# Nanobody mutants against translation initiation factor 1A 2

Our target is translation initiation factor 1A 2: MSDESGRRNLRMPNDDEVFAVVKRHDGGNHVTLQCEDGKERMGRIPGRMKYRTWINEGDVVLAEPWDWQDEKANVEWRYSDQDADQLREEGHIE

Our starting nanobody, numbered sequentially like the target, is: DVQLVESGGGLVQPGGSLRLSCAASGFTISRYVLGWFRQAPGKEREFIGAIKWSSGSLYYAVSEKGRFTISRDNSKNTLYLQMNSLRPEDTAVYYCAAWGIIAGSGGGGLSLYWGQGTLVTVSS

Co-folded model of the target and the binder:
Amino acid sequence: MSDESGRRNLRMPNDDEVFAVVKRHDGGNHVTLQCEDGKERMGRIPGRMKYRTWINEGDVVLAEPWDWQDEKANVEWRYSDQDADQLREEGHIE
Amino acid sequence: DVQLVESGGGLVQPGGSLRLSCAASGFTISRYVLGWFRQAPGKEREFIGAIKWSSGSLYYAVSEKGRFTISRDNSKNTLYLQMNSLRPEDTAVYYCAAWGIIAGSGGGGLSLYWGQGTLVTVSS
Repeated sequence: MSDESGRRNLRMPNDDEVFAVVKRHDGGNHVTLQCEDGKERMGRIPGRMKYRTWINEGDVVLAEPWDWQDEKANVEWRYSDQDADQLREEGHIE
Repeated sequence: DVQLVESGGGLVQPGGSLRLSCAASGFTISRYVLGWFRQAPGKEREFIGAIKWSSGSLYYAVSEKGRFTISRDNSKNTLYLQMNSLRPEDTAVYYCAAWGIIAGSGGGGLSLYWGQGTLVTVSS
């Protein structure tokens, strides 16, 4: 059944993903990501997410670093403000 | 206030072992990643590895595999670095750090806190 508080089940990172926050838009389909493993990466917004109004500075996302270019990552998921607040309340981010 | 206190540094002979500790206080540790860096004289600070406190997930720098092991004692809010097979080039000040991603309007960022460091000297 749902949890005791009615909170949503949040998408959590798989082994290839890390939590990240968007520091800025860099033009085109690119953002600068501050990733939870401590690295700053150039993030690529994939086709279905490429409109900048969906990915804002300060958004929490899941990032998948590229296998051969660890300084780059794909943005795999964007959390709504409500879901980001829930991540924080559950202790997954600050 | 956030406090990170390293201990366990000292003089050790090549081939020896040393365990560093970092006691953390003053914050909700489960929201953070805690990790180790080092800085040798005249060199840039180098990432060693880290642990996401809530999940226990480990991140190691590619260059430091095999000789160093990160662990934690959740009951004591203490991060450890076990260093084995030490070499003179491991001589550095070792720093504990804690960080978390910051989300919200006005842009994202990283909260980052440093300990004072503990000196490890590997010498005959």

The structures and binding effects we discuss may be plausible, but all are computed rather than measured.

## G104F

Our model suggests that G104F hinders recognition of the target. This CDR3 glycine makes a backbone-to-backbone hydrogen bond with target G58, and with phenylalanine the nanobody cannot be placed reliably. Such a close approach may leave little room for a ring, so we keep glycine.

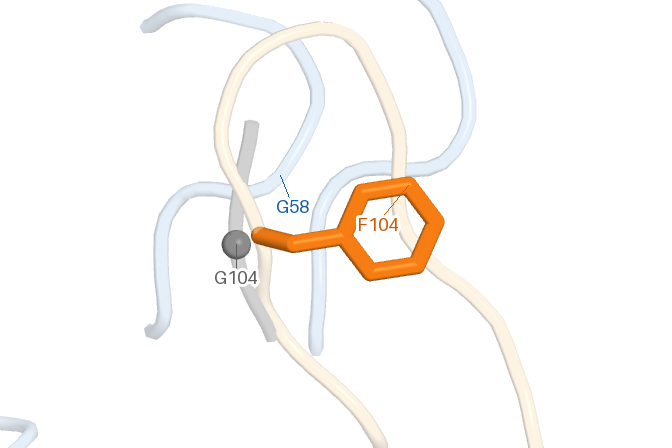
G104F beside target G58, with the old side chain in gray, the new one in orange and target residues in blue. The close-ups each come from a single predicted structure, whose polar contacts are dashed; the discussion ignores those that don't recur across predictions.

## Y59L

The Y59L mutant shows poorer predicted binding. In CDR2, Y59 rests against target D37, while the leucine version finds no convincing position on the target. Perhaps a branched side chain cannot replace the flat ring. The starting design remains the running best.

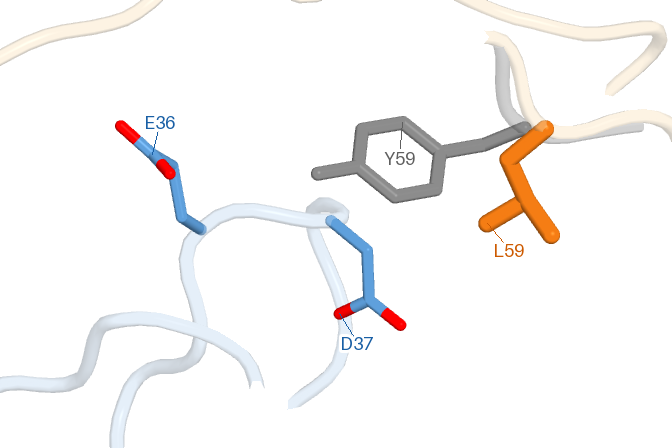
Y59L overlaid on the earlier pose, with target E36 and D37.

## S57R

Let's talk about S57R, which is predicted to help binding. This CDR2 serine has no lasting contact with the target, whereas arginine hydrogen-bonds to the backbone of target D15 and E17. Its length probably bridges the gap, and its positive charge suits this acidic loop. We carry R57 forward.

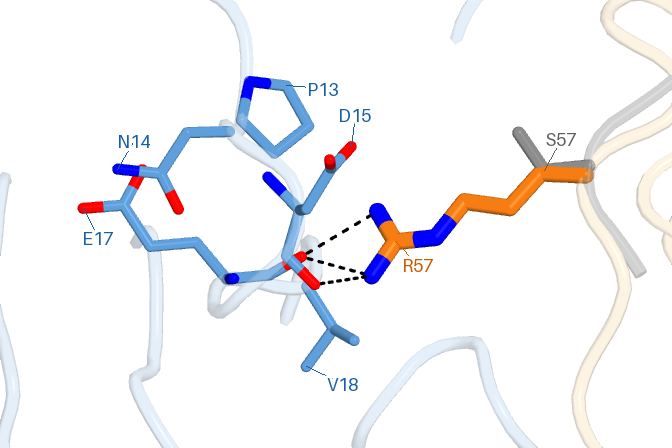
S57R with target P13, N14, D15, E17 and V18.

## V33A+L110H

Here we examine V33A+L110H, and computed binding is greatly diminished. In the running best, V33 in CDR1 only grazes target E36, and L110 in CDR3 leans on target Q34. The mutant's placement is uncertain. Lost nonpolar packing could be responsible, but we cannot separate the changes, and we keep neither.

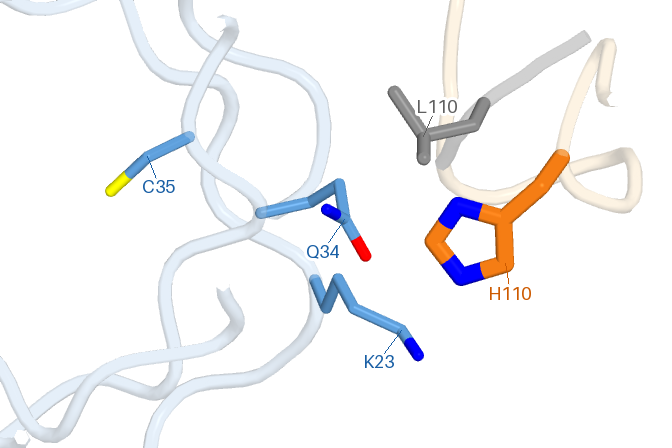
L110H overlaid on the earlier pose, with target K23, Q34 and C35.

## Y59R

Our model suggests that Y59R severely hinders recognition. A positive charge might seem a good match for target D37, which the tyrosine lies against, yet no dependable complex emerges. The ring's shape may matter more here than charge, and Y59 stays.

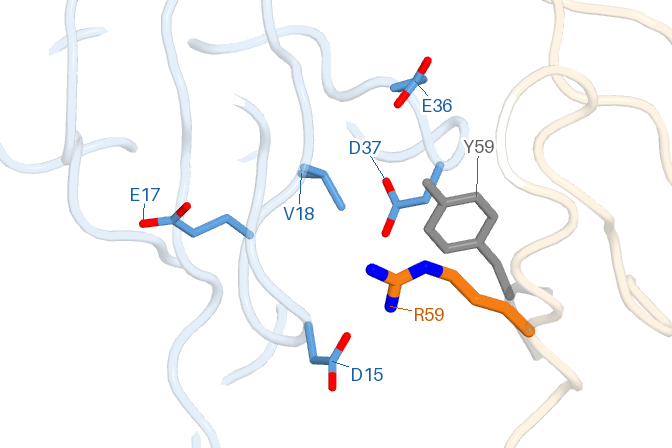
Y59R with target D15, E17, V18, E36 and D37.

## G100R

The G100R mutant shows much better predicted binding. This CDR3 glycine hardly reaches target E94. Arginine lies along that glutamate, forms a salt bridge with it and hydrogen-bonds to the backbone of target I93, which plausibly secures the end of the target chain.

Other binder residues adjust. Y32 gives up its contacts with target E94, and K52 moves its hydrogen bond from the backbone of target H92 to the side chain. R57 gains a bond to the backbone of target N14, and Y59 now meets target V18. Our running best becomes S57R+G100R.

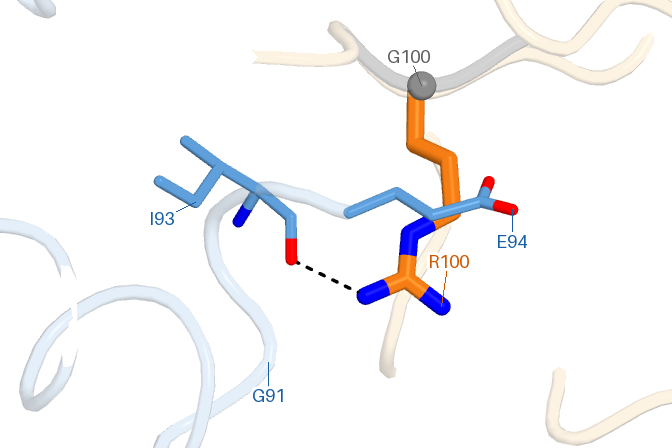
G100R with target G91, I93 and E94.

## Y59I+L110I

Let's turn to Y59I+L110I, which badly hurts modelled binding. Binder Y59 now sits against target V18 and D37 and hydrogen-bonds to E36, while binder L110 contacts target Q34. Isoleucine cannot supply the tyrosine's hydrogen bond, but with paired changes and no trustworthy structure, we cannot assign the loss. Both are dropped.

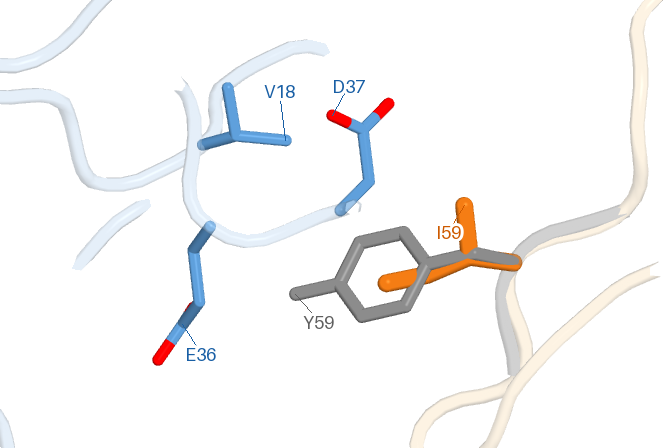
Y59I overlaid on the earlier pose, with target V18, E36 and D37.

## V33K+S111H

Here we look at V33K+S111H, and predicted binding falls sharply. Binder V33 rests on target E36, and binder S111, in CDR3, hydrogen-bonds to target E94. The larger replacements may crowd these acidic residues, though the mutant's structure is too uncertain to tell. We keep neither.

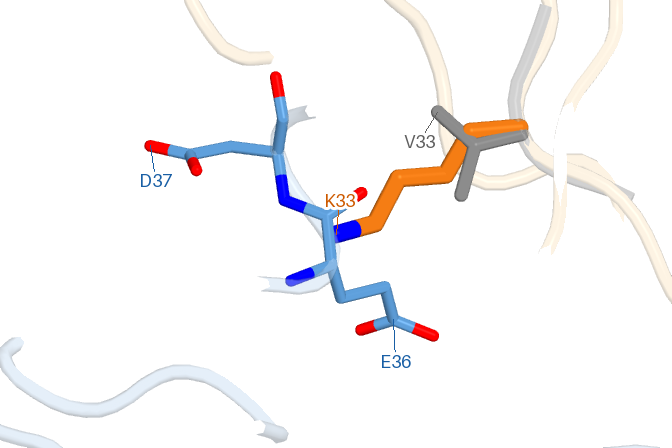
V33K overlaid on the earlier pose, with target E36 and D37.

## Y59L on the S57R+G100R background

With both arginines present, the Y59L mutant shows far poorer computed binding. Leucine still touches target D37, but loses the contact with V18 and the hydrogen bond to E36. This suggests that tyrosine's reach and hydroxyl both count, and we retain it.

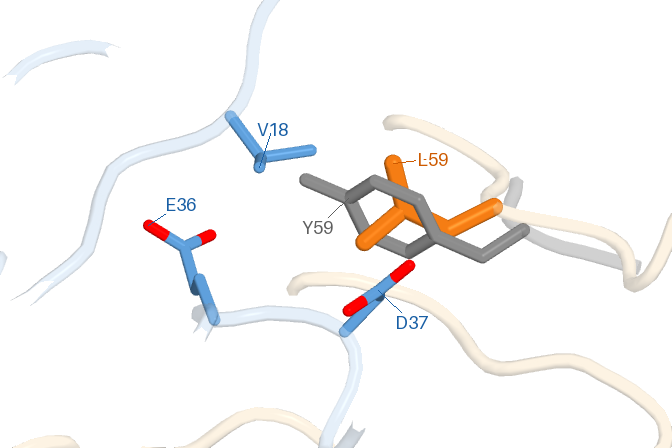
Y59L with target V18, E36 and D37.

## R57S+G108E

Our model suggests that R57S+G108E strongly hinders recognition. Binder R57 had bonded to the backbone of target N14, D15 and E17, and G108 in CDR3 had paired its backbone with that of target V22. Neither replacement holds a stable contact.

The nanobody also shifts, losing V33's contact and Y59's hydrogen bond with target E36, along with K52's bond to target H92. Either change could contribute, and both are discarded.

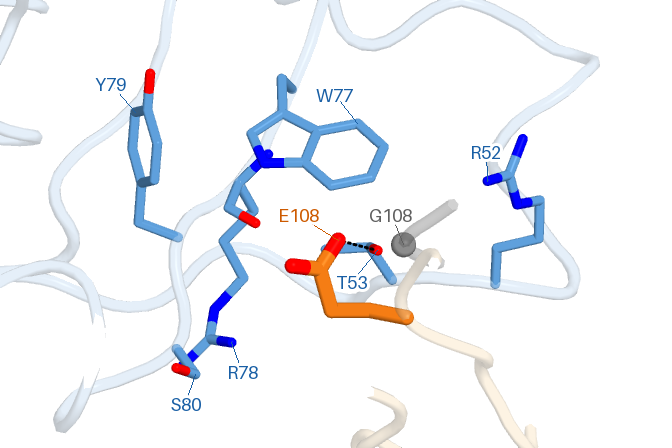
G108E with the old binder overlaid on the new pose, near target R52, T53 and W77 through S80.

## R57N

Let's talk about R57N, which hurts predicted binding. Asparagine can donate hydrogen bonds, but it keeps none of arginine's bonds to target N14, D15 and E17. Like serine, it is probably too short, and it lacks the charge. Binder V33 also leaves target E36, while Y59 and K52 lose their hydrogen bonds to target E36 and H92, respectively. R57 stays.

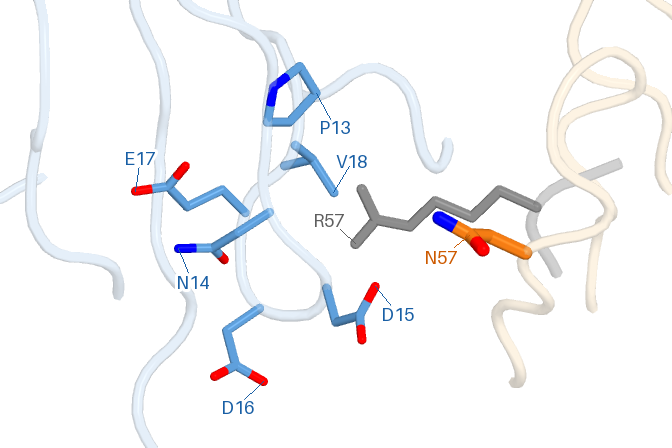
R57N with target P13 through V18.

## Y59L+G109E

Here we examine Y59L+G109E, which greatly diminishes modelled binding. Leucine touches target E36 and D37 but lacks tyrosine's hydrogen bond and its contact with target V18. In CDR3, G109 had brushed target V21 and Q34, and glutamate finds no steady partner.

The nanobody moves and trades contacts, with binder R31 leaving target G91 and forming a salt bridge with E94. Y59L is already very costly alone, so the part played by G109E is unclear. The running best stands.

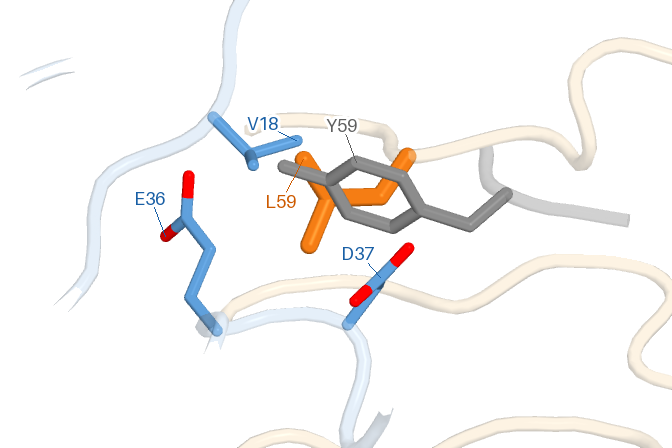
Y59L in the double mutant, with target V18, E36 and D37.

## Y59N+I102R

The Y59N+I102R mutant shows much poorer predicted binding. Asparagine removes the ring that covers target V18 and D37, while arginine replaces a CDR3 isoleucine lying against target E94. That charge pairing sounds attractive, but we get no reliable complex and cannot judge I102R on its own. Neither change is kept.

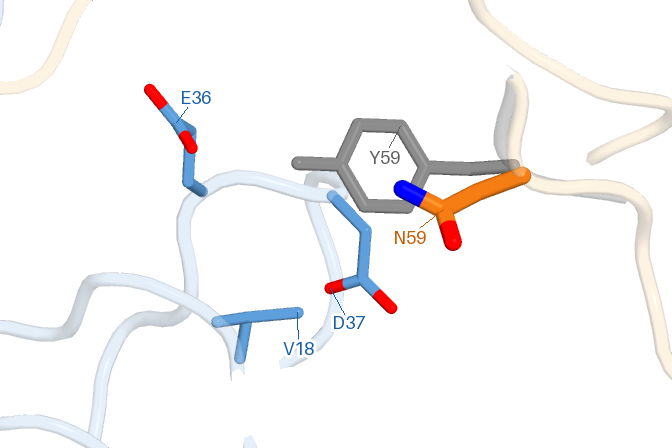
Y59N overlaid on the earlier pose, with target V18, E36 and D37.

## I101N

Our model suggests that I101N severely impairs recognition. This CDR3 isoleucine nestles among target F19, A20, E36 and I93, and its backbone bonds to that of target E94. With asparagine, the binding geometry is unresolved. A polar amide is probably costly to bury in this largely hydrophobic patch, and we drop the change.

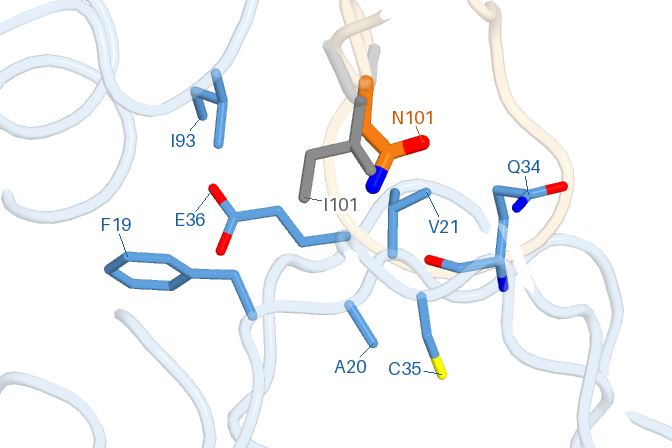
I101N overlaid on the earlier pose, with target F19 through V21, Q34 through E36, and I93.

## I101L+A103S

Let's consider I101L+A103S, which helps computed binding. Leucine keeps isoleucine's partners and also reaches target V21, Q34 and C35, so its different branching may fill the patch more fully.

Further along CDR3, serine preserves alanine's backbone bond with target E94, and adds hydrogen bonds to target R88 and the E94 backbone. Both changes gain contacts, so neither gets sole credit. Both join the running best.

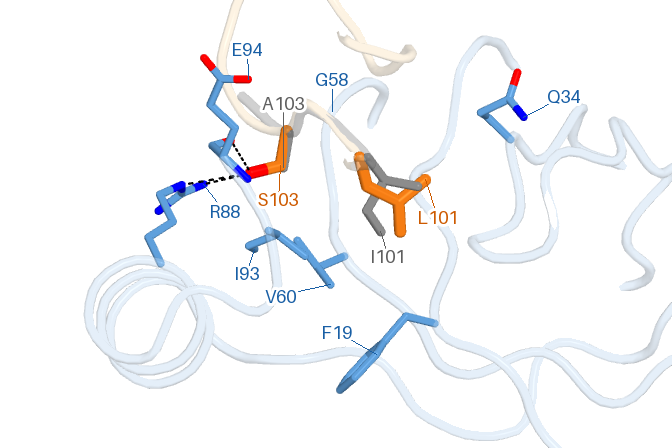
I101L+A103S with target F19, Q34, R88, I93 and E94.

## S103F+G109A

Here we examine S103F+G109A, and predicted binding drops steeply. Phenylalanine presses against target V60, A84, R88 and I93, but forfeits serine's hydrogen bonds to R88 and E94. Binder A109 loses glycine's faint contact with target V21 and Q34.

The nanobody shifts, and its R31, K52 and R57 lose interactions with target G91, H92 and D15, respectively. Added bulk at either position may displace CDR3, and we keep neither change.

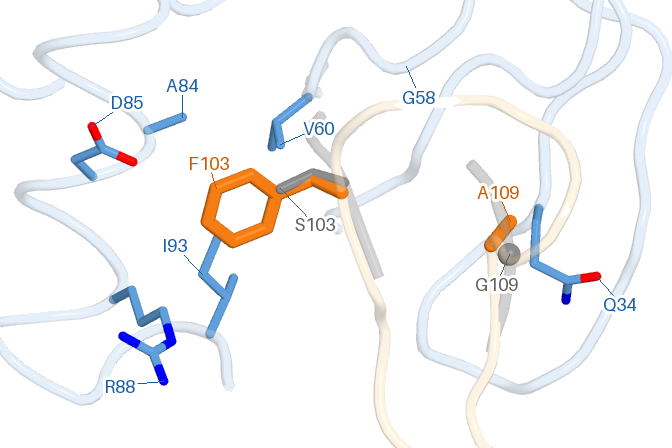
S103F+G109A with target Q34, V60, A84, R88 and I93.

## S57R+G100R+I101L+A103S

The best design overall carries these four changes and is predicted to bind far better than the start: DVQLVESGGGLVQPGGSLRLSCAASGFTISRYVLGWFRQAPGKEREFIGAIKWSSGRLYYAVSEKGRFTISRDNSKNTLYLQMNSLRPEDTAVYYCAAWRLISGSGGGGLSLYWGQGTLVTVSS

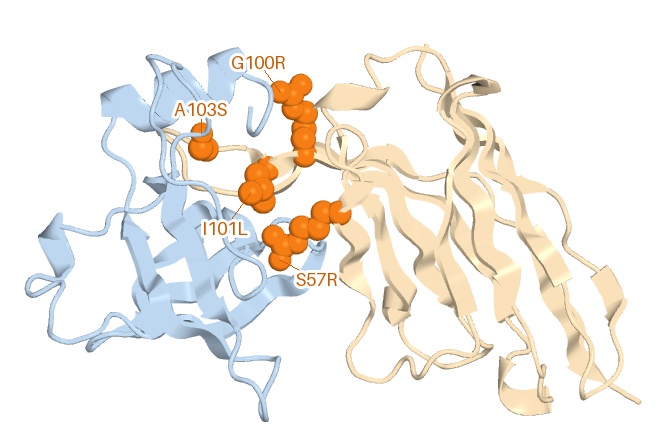
The whole final complex, with the target in pale blue, the binder in pale orange and the side chains of S57R+G100R+I101L+A103S as orange spheres.

So what does this target want from a binder? In CDR3, the predictions favor a hydrophobic side chain at 101 for the patch around target F19 and I93, with leucine doing best when paired with a small, hydrogen-bonding serine at 103. They favor arginine at 100 and 57, where it can reach backbone atoms beside acidic target residues. At 59, tyrosine is preferred over every replacement tried.

Binder K52 and W99 also hold target E36, through a salt bridge and a backbone hydrogen bond respectively, although neither is varied here.

The predictions argue against a polar residue at 101, a short one at 57 and a bulky one at 104. Less directly, since the evidence comes from paired changes, they support leaving binder V33, G108, G109, L110 and S111 alone. And although this surface is acidic, they favor added positive charge where a small residue leaves a gap, and disfavor it at the expense of Y59.